Biochemist: The starting design is a 66-residue minibinder against the epoxyqueuosine reductase QueH from the Patescibacteria group.

Starting design: MLSDAEMRRLLRRMKRLARRVRRFKRAGDTSPEAQAARARLRRRINRYLANGGTVDRKLYRPLLDN

Target: MKLLLHACCGGCGSWIPQELSKKWDVTLYFFNPNIHPKQEYEERLKNVQRAAKHLRLPLIVEDYDPKAWLSAVHGLEQEPEGGKRCTTCFNYRLEKTAHTAKTLGFDVFASTLTIGRNKKAEIINPLGGKIAKKFGIPFLARDFKKQEGTNFSVTCAEHFGIARQTYCGCVFSRKKTPCVL

Modelled complex:
Amino acid sequence: MKLLLHACCGGCGSWIPQELSKKWDVTLYFFNPNIHPKQEYEERLKNVQRAAKHLRLPLIVEDYDPKAWLSAVHGLEQEPEGGKRCTTCFNYRLEKTAHTAKTLGFDVFASTLTIGRNKKAEIINPLGGKIAKKFGIPFLARDFKKQEGTNFSVTCAEHFGIARQTYCGCVFSRKKTPCVL
Amino acid sequence: MLSDAEMRRLLRRMKRLARRVRRFKRAGDTSPEAQAARARLRRRINRYLANGGTVDRKLYRPLLDN
């Protein structure tokens, strides 16, 4: 069965797909229009491309269209991190993942988004479930922060060197709040 | 698994087919020929992916409805 996996970062794009590949034919999907500036986006994309090549997994790369994303979160710029802007961002990325999965004939879609400290499975998985009903394609609900996710988080830091990523890449979250995504 | 040369050739063929499907879409052409081109493009994309290929949006955008 073919799974389309939205990869939110290069580290998450290596160890999570390795685990899921035990049961699924995994294709990585890079769609993160929230990442700014473009140089940060390109660096994270290069890391996902390296992970895909190392793992011998297929990869789909979405266009970088931050203007469309800015439009989607318009009016939410002042929301606290983890609030309505982030929920809208999750929905935006998951919806495109499901649409792409349906268009290309995947059997299921998933996301690495639940690995982040401020990205709770209790919020993300219900969004995935609603999107699954809308597009008629199952969402694989997982919490990568649980016991396995903690180990995967350490592996993610190792792929990026000594320091973990300190923010999700979003221009409105560039304060010192940590974001593994 | 396809060789690197075979993968490059498949990618070129997919790019040509994607342009043809895009032309059908721009023209609003829903003929059997247009539908067959869309199905062929989908199959070639999936074969390229199954062999570990990387696909960007330009290759599959013509299959999207927007």

How does the binder sit?

Structural biologist: The structures and binding effects here are all computed, and none is measured. The binder's backbone at Gly53, Val55 and Arg57 hydrogen-bonds to a target strand at Leu59 and Val61. Its second and third helices cover the target's Pro58, Ile60, Thr100, Thr103 and Leu104, while its Arg57 and Arg61 form salt bridges with target Glu62 and Asp63, respectively.

Biochemist: What happens with methionine 1 to leucine, arginine 42 to leucine, arginine 57 to glutamate and leucine 63 to phenylalanine?

Structural biologist: That design is a poorer predicted binder, with no reliable placement on the target. Leu42 cannot make the arginine's hydrogen bond to the target's Thr103 backbone, and Glu57 would face a like charge in target Glu62. Either could contribute.

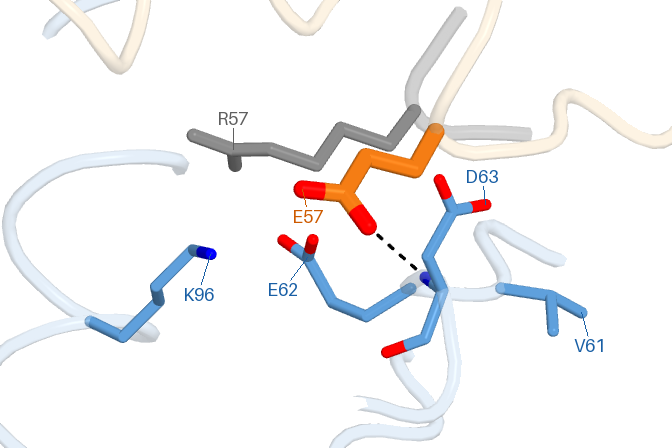
Arginine 57 to glutamate, with the old side chain gray, the new one orange, and target Val61, Glu62, Asp63 and Lys96 blue. Only one of the repeated predictions is pictured each time, with dashes for its possible hydrogen bonds; some don't hold up in repeat predictions, and the text doesn't count them.

Biochemist: And arginine 57 to phenylalanine with lysine 58 to arginine?

Structural biologist: This is a far better predicted binder and becomes the working design. Phe57 keeps the backbone hydrogen bond and trades the salt bridge for packing against target Ile60, Glu62 and Leu104. Arg58 rests against target Asp63, where the lysine had no lasting partner. Binder Arg61 now pairs with target Glu62 and hydrogen-bonds to Thr100, though near the positive Lys96. Binder Tyr60 lets go of target Ile60 and Glu62, and Asn46 of target Lys2. Burying nonpolar surface under the ring plausibly outweighs those losses, but the substitutions share the credit.

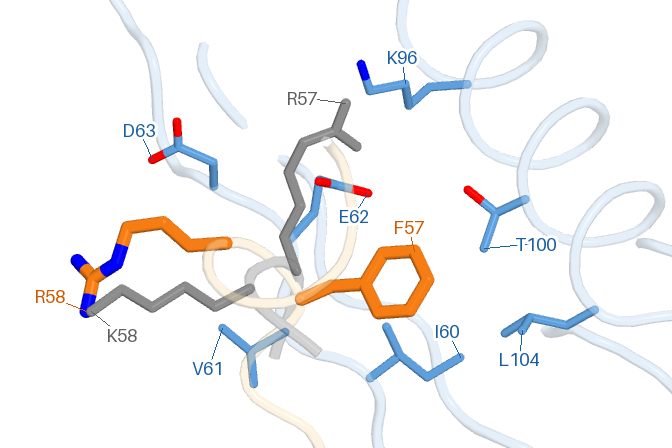
Arginine 57 to phenylalanine and lysine 58 to arginine, with target Ile60, Glu62, Asp63 and Leu104.

Biochemist: What about isoleucine 45 to phenylalanine, asparagine 46 to methionine, threonine 54 to isoleucine and aspartate 65 to glutamine?

Structural biologist: Together they are expected to hurt. Phe45 stays on target Leu104, while Met46 and Ile54 reach target Phe106 and Lys53. However, packing replaces the hydrogen bonds from Asn46 to the target's Leu104 backbone and from Asp65 to target His99, and Leu64 leaves target Thr103. The added bulk apparently doesn't compensate.

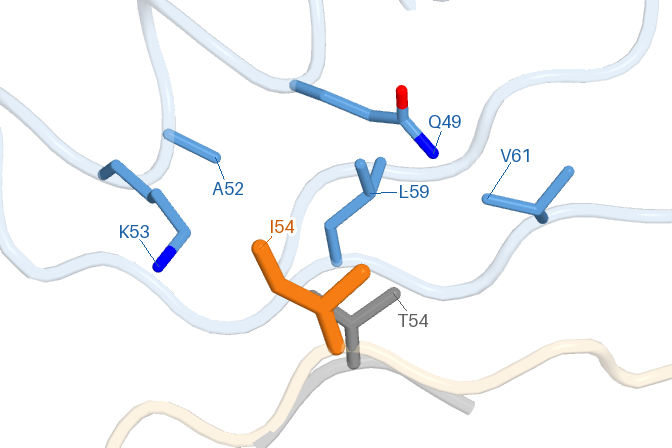
Threonine 54 to isoleucine, beside target Lys53 and Leu59.

Biochemist: Take arginine 8 to aspartate and aspartate 65 to glutamate.

Structural biologist: Predicted binding is about the same, so neither is kept. Position 8 stays out of the interface, and Glu65 preserves the hydrogen bond to target His99, suggesting that either acid can reach it.

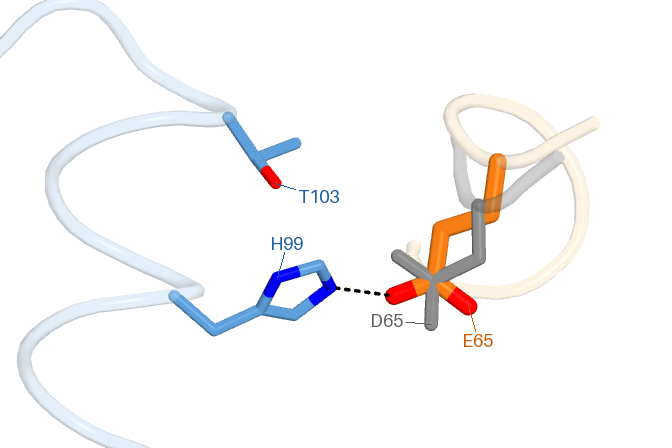
Aspartate 65 to glutamate, with target His99 and Thr103.

Biochemist: How about arginine 42 to glycine, leucine 49 to lysine, arginine 61 to lysine and aspartate 65 to isoleucine?

Structural biologist: The result is a far poorer predicted binder. Its position is uncertain, so I can only reason from the old contacts. Lys49 would bring charge onto the target's nonpolar Pro58 and Ile60, Ile65 cannot hydrogen-bond to target His99, and glycine may loosen the binder's second helix.

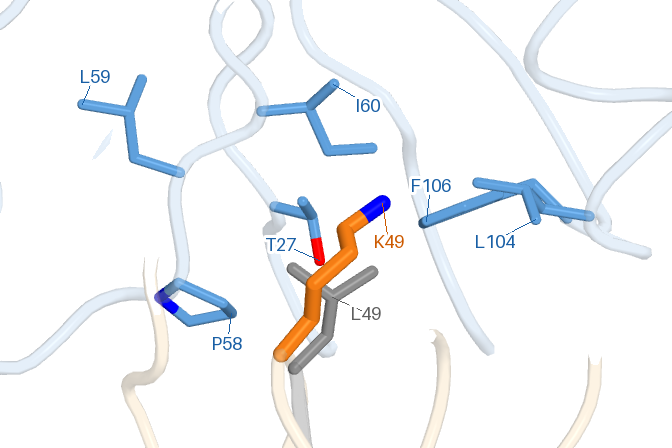
Leucine 49 to lysine, overlaid on the working design's pose near target Pro58 and Ile60.

Biochemist: And arginine 42 to lysine, aspartate 56 to threonine, arginine 58 to tyrosine and leucine 64 to lysine?

Structural biologist: These are expected to hurt badly, and no dependable arrangement emerges. Arg42 and Leu64 both meet target Thr103 in the working design, while Asp56 only grazes target Val61. Removing Arg58's positive charge from beside target Asp63 is one possible cause.

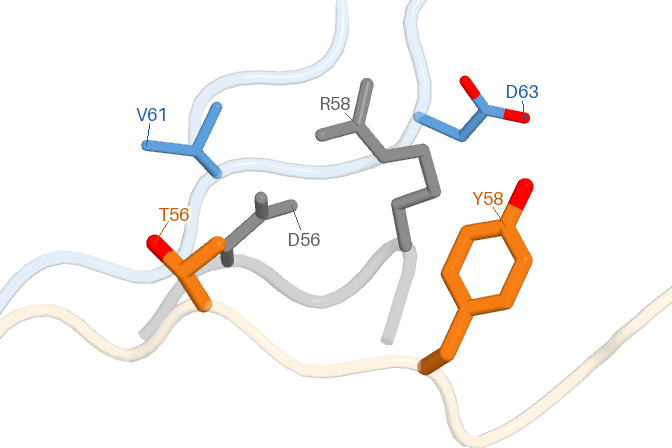
Arginine 58 to tyrosine and aspartate 56 to threonine, overlaid on the working design's pose by target Val61 and Asp63.

Biochemist: What comes of asparagine 46 to leucine, valine 55 to arginine, phenylalanine 57 to tyrosine and arginine 61 to glutamine?

Structural biologist: A much poorer predicted binder, again without a trustworthy placement. Leu46 cannot hydrogen-bond to target Leu104 as asparagine does, and Gln61 cannot form the salt bridge with target Glu62. Arg55 might also disturb the strand pairing.

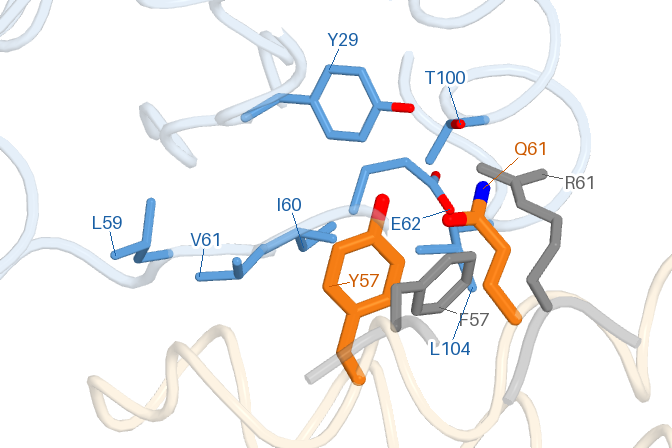
Phenylalanine 57 to tyrosine and arginine 61 to glutamine, superimposed on the working design's pose with target Ile60, Glu62, Thr100 and Leu104.

Biochemist: Leucine 11 to glutamine and valine 21 to isoleucine?

Structural biologist: They are expected to make little difference, and the working design stays. Both lie in the binder's first helix, and neither engages the target before or after.

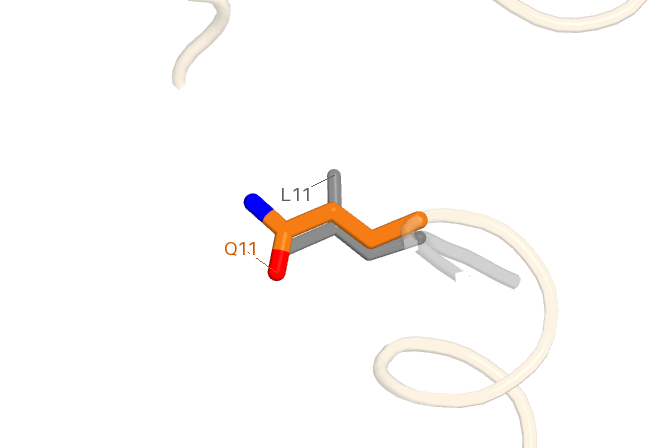
Leucine 11 to glutamine, with no target residue near enough to draw.

Biochemist: What about arginine 44 to leucine, tyrosine 48 to phenylalanine, aspartate 56 to asparagine and leucine 59 to proline?

Structural biologist: That is a better predicted binder, and all four pass into the working design. The contacts don't explain it: Asn56 brushes target Val61 just as the aspartate does, and the other positions have no persistent partner on the target. An effect on the binder's own shape is possible.

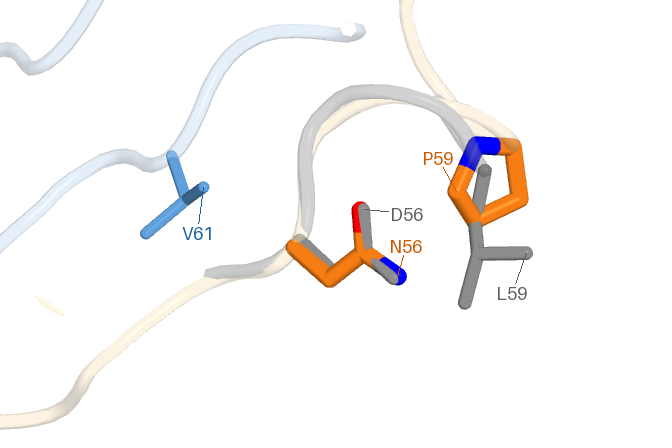
Aspartate 56 to asparagine and leucine 59 to proline, with target Val61.

Biochemist: Consider arginine 42 to alanine, asparagine 56 to aspartate, phenylalanine 57 to tryptophan and arginine 61 to methionine.

Structural biologist: The set is expected to hurt. Trp57 keeps the phenylalanine's contacts and adds target Thr100 and Thr103, but Met61 gives up the arginine's bonds to target Glu62 and Thr100, which may cost more than the larger ring gains. Arg42, by now only skimming the target, gives way to an alanine that loses touch, and position 56 remains marginal.

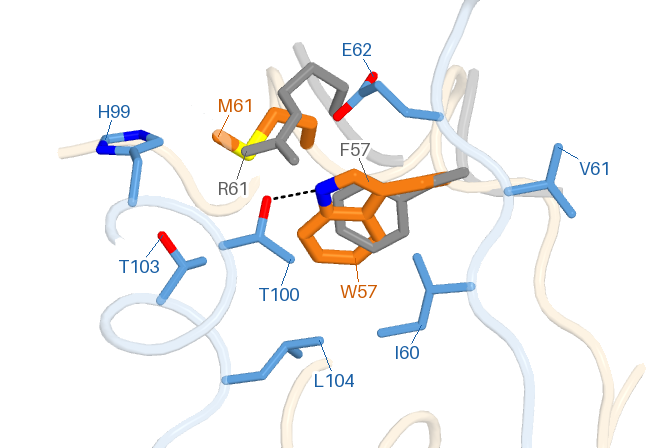
Phenylalanine 57 to tryptophan and arginine 61 to methionine, with target Ile60, Glu62, Thr100, Thr103 and Leu104.

Biochemist: And phenylalanine 57 to lysine with aspartate 65 to lysine?

Structural biologist: This design is a far poorer predicted binder. Lys57 bonds to target Glu62 and Thr100, but abandons Ile60 and Leu104 and sits near the target's positive Lys96. Binder Arg61 switches to target Asp63, which Arg58 leaves, and Lys65 loses the hydrogen bond to target His99. The arrangement resembles the starting one, suggesting that a salt bridge from position 57 is a poor exchange for ring packing.

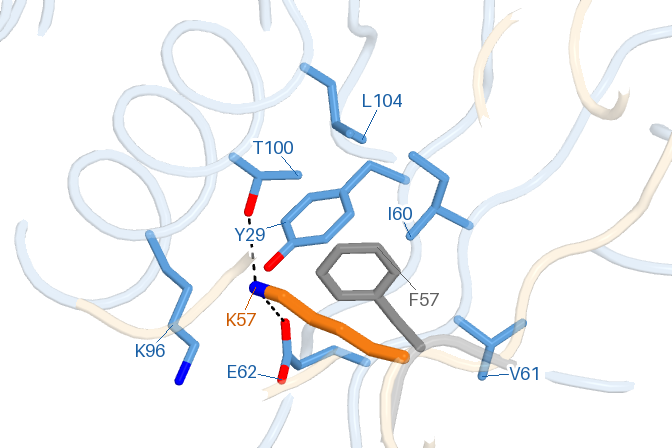
Phenylalanine 57 to lysine, among target Ile60, Glu62, Lys96, Thr100 and Leu104.

Biochemist: How do leucine 49 to isoleucine, valine 55 to asparagine, phenylalanine 57 to isoleucine and arginine 58 to valine fare?

Structural biologist: They are expected to hurt greatly, and the binder cannot be placed with confidence. Asparagine generally suits a strand less well than valine, the isoleucines may fit differently around target Ile60, and Val58 offers target Asp63 no complementary charge. Their effects can't be separated.

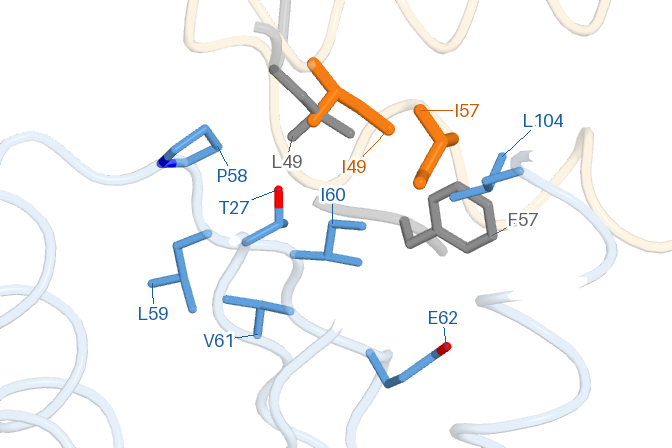
Leucine 49 to isoleucine and phenylalanine 57 to isoleucine, with target Pro58, Ile60, Glu62 and Leu104.

Biochemist: What of arginine 42 to serine, asparagine 46 to valine, leucine 49 to isoleucine and glycine 52 to valine?

Structural biologist: It's a poorer predicted binder. Ile49 adds target Thr27, Val52 presses against target Arg56, Leu57 and Pro58 where glycine hardly makes contact, and Ser42 stays peripheral. Val46 still touches target Leu104 but loses the hydrogen bond to its backbone. That loss, or strain from replacing a loop glycine, may outweigh the extra packing.

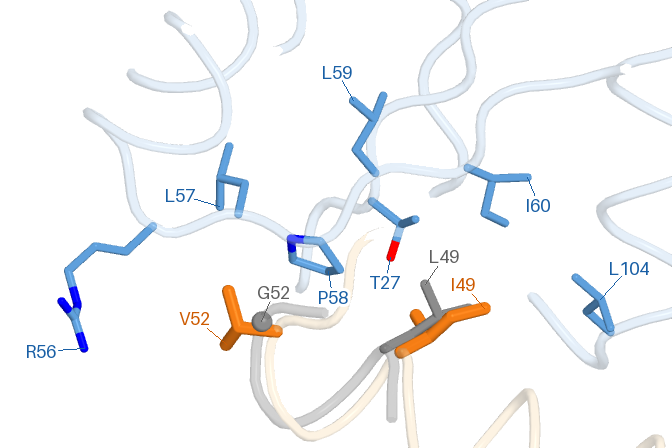
Leucine 49 to isoleucine and glycine 52 to valine, near target Thr27, Arg56, Leu57, Pro58 and Ile60.

Biochemist: Take valine 55 to isoleucine, arginine 58 to asparagine, arginine 61 to glutamate and leucine 64 to glutamine.

Structural biologist: That combination is expected to hurt severely, and it leaves the binding geometry unresolved. The arginines facing target Glu62 and Asp63 are gone, and one becomes an acid, so charge repulsion is a reasonable guess.

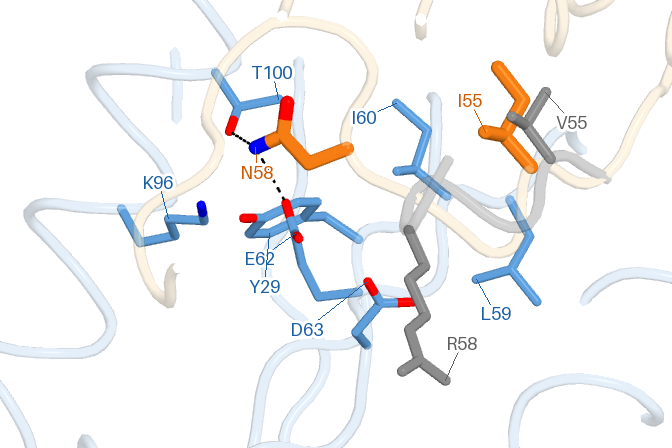
Valine 55 to isoleucine and arginine 58 to asparagine, with target Leu59, Ile60, Glu62 and Asp63.

Biochemist: And leucine 49 to tyrosine, valine 55 to leucine, arginine 58 to glycine and arginine 61 to histidine?

Structural biologist: A far poorer predicted binder results, with no convincing fit to the target. The same arginines are removed, and tyrosine may be too bulky for the leucine's place against target Pro58 and Ile60.

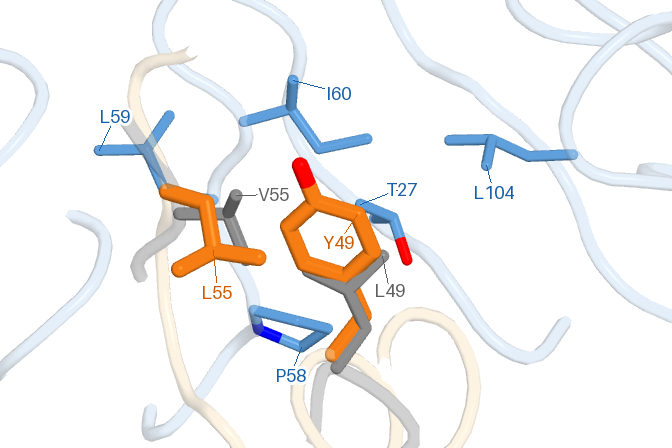
Leucine 49 to tyrosine and valine 55 to leucine, overlaid on the working design's pose beside target Pro58, Leu59 and Ile60.

Biochemist: What about phenylalanine 57 to tyrosine with leucine 64 to phenylalanine?

Structural biologist: Predicted binding is essentially unchanged, so neither is adopted. Tyr57 reproduces the phenylalanine's contacts, and Phe64 settles against target Thr103, which the leucine only brushes. This suggests that tyrosine alone doesn't account for the large drop in the earlier design containing it.

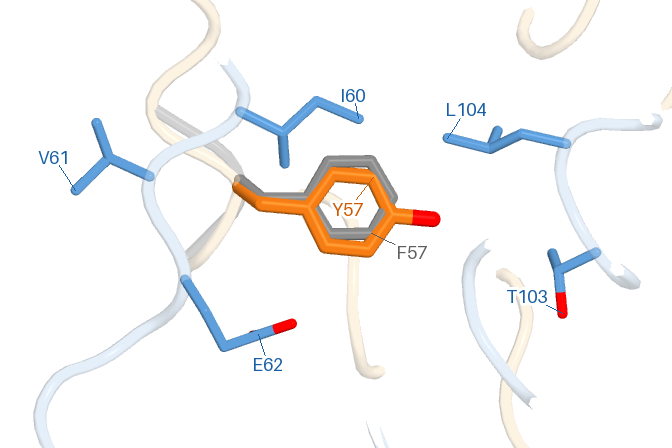
Phenylalanine 57 to tyrosine, with target Ile60, Val61, Glu62 and Leu104.

Biochemist: Which design is best overall?

Structural biologist: The working design carrying Leu44, Phe48, Asn56, Phe57, Arg58 and Pro59. It is a far better predicted binder than the start, with a confidently modelled interface.

Its sequence is: MLSDAEMRRLLRRMKRLARRVRRFKRAGDTSPEAQAARARLRRLINRFLANGGTVNFRPYRPLLDN

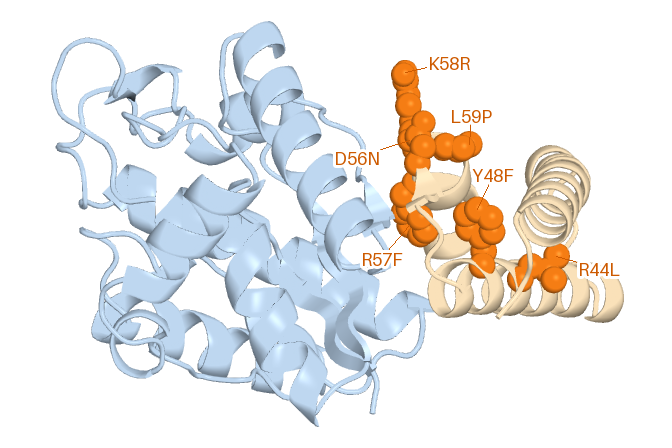
The whole final complex, with the target pale blue, the binder pale orange and side chains that differ from the start as orange spheres.

Biochemist: So what does this target want from a binder?

Structural biologist: The predictions favor backbone pairing from binder Gly53, Val55 and Phe57 to target Leu59 and Val61, with nonpolar packing alongside. That means leucine at 49 against target Pro58 and Ile60, and phenylalanine or tyrosine at 57 over target Ile60 and Leu104. Around this core they favor arginines at 58 and 61 facing target Asp63 and Glu62, asparagine at 46 for the target's Leu104 backbone, and an acid at 65 for target His99.

They disfavor designs that put charge at 49, 55 or 57, remove those arginines, or exchange the hydrogen bonds at 46 and 65 for packing alone. Because the substitutions come in groups, each of these preferences is an inference.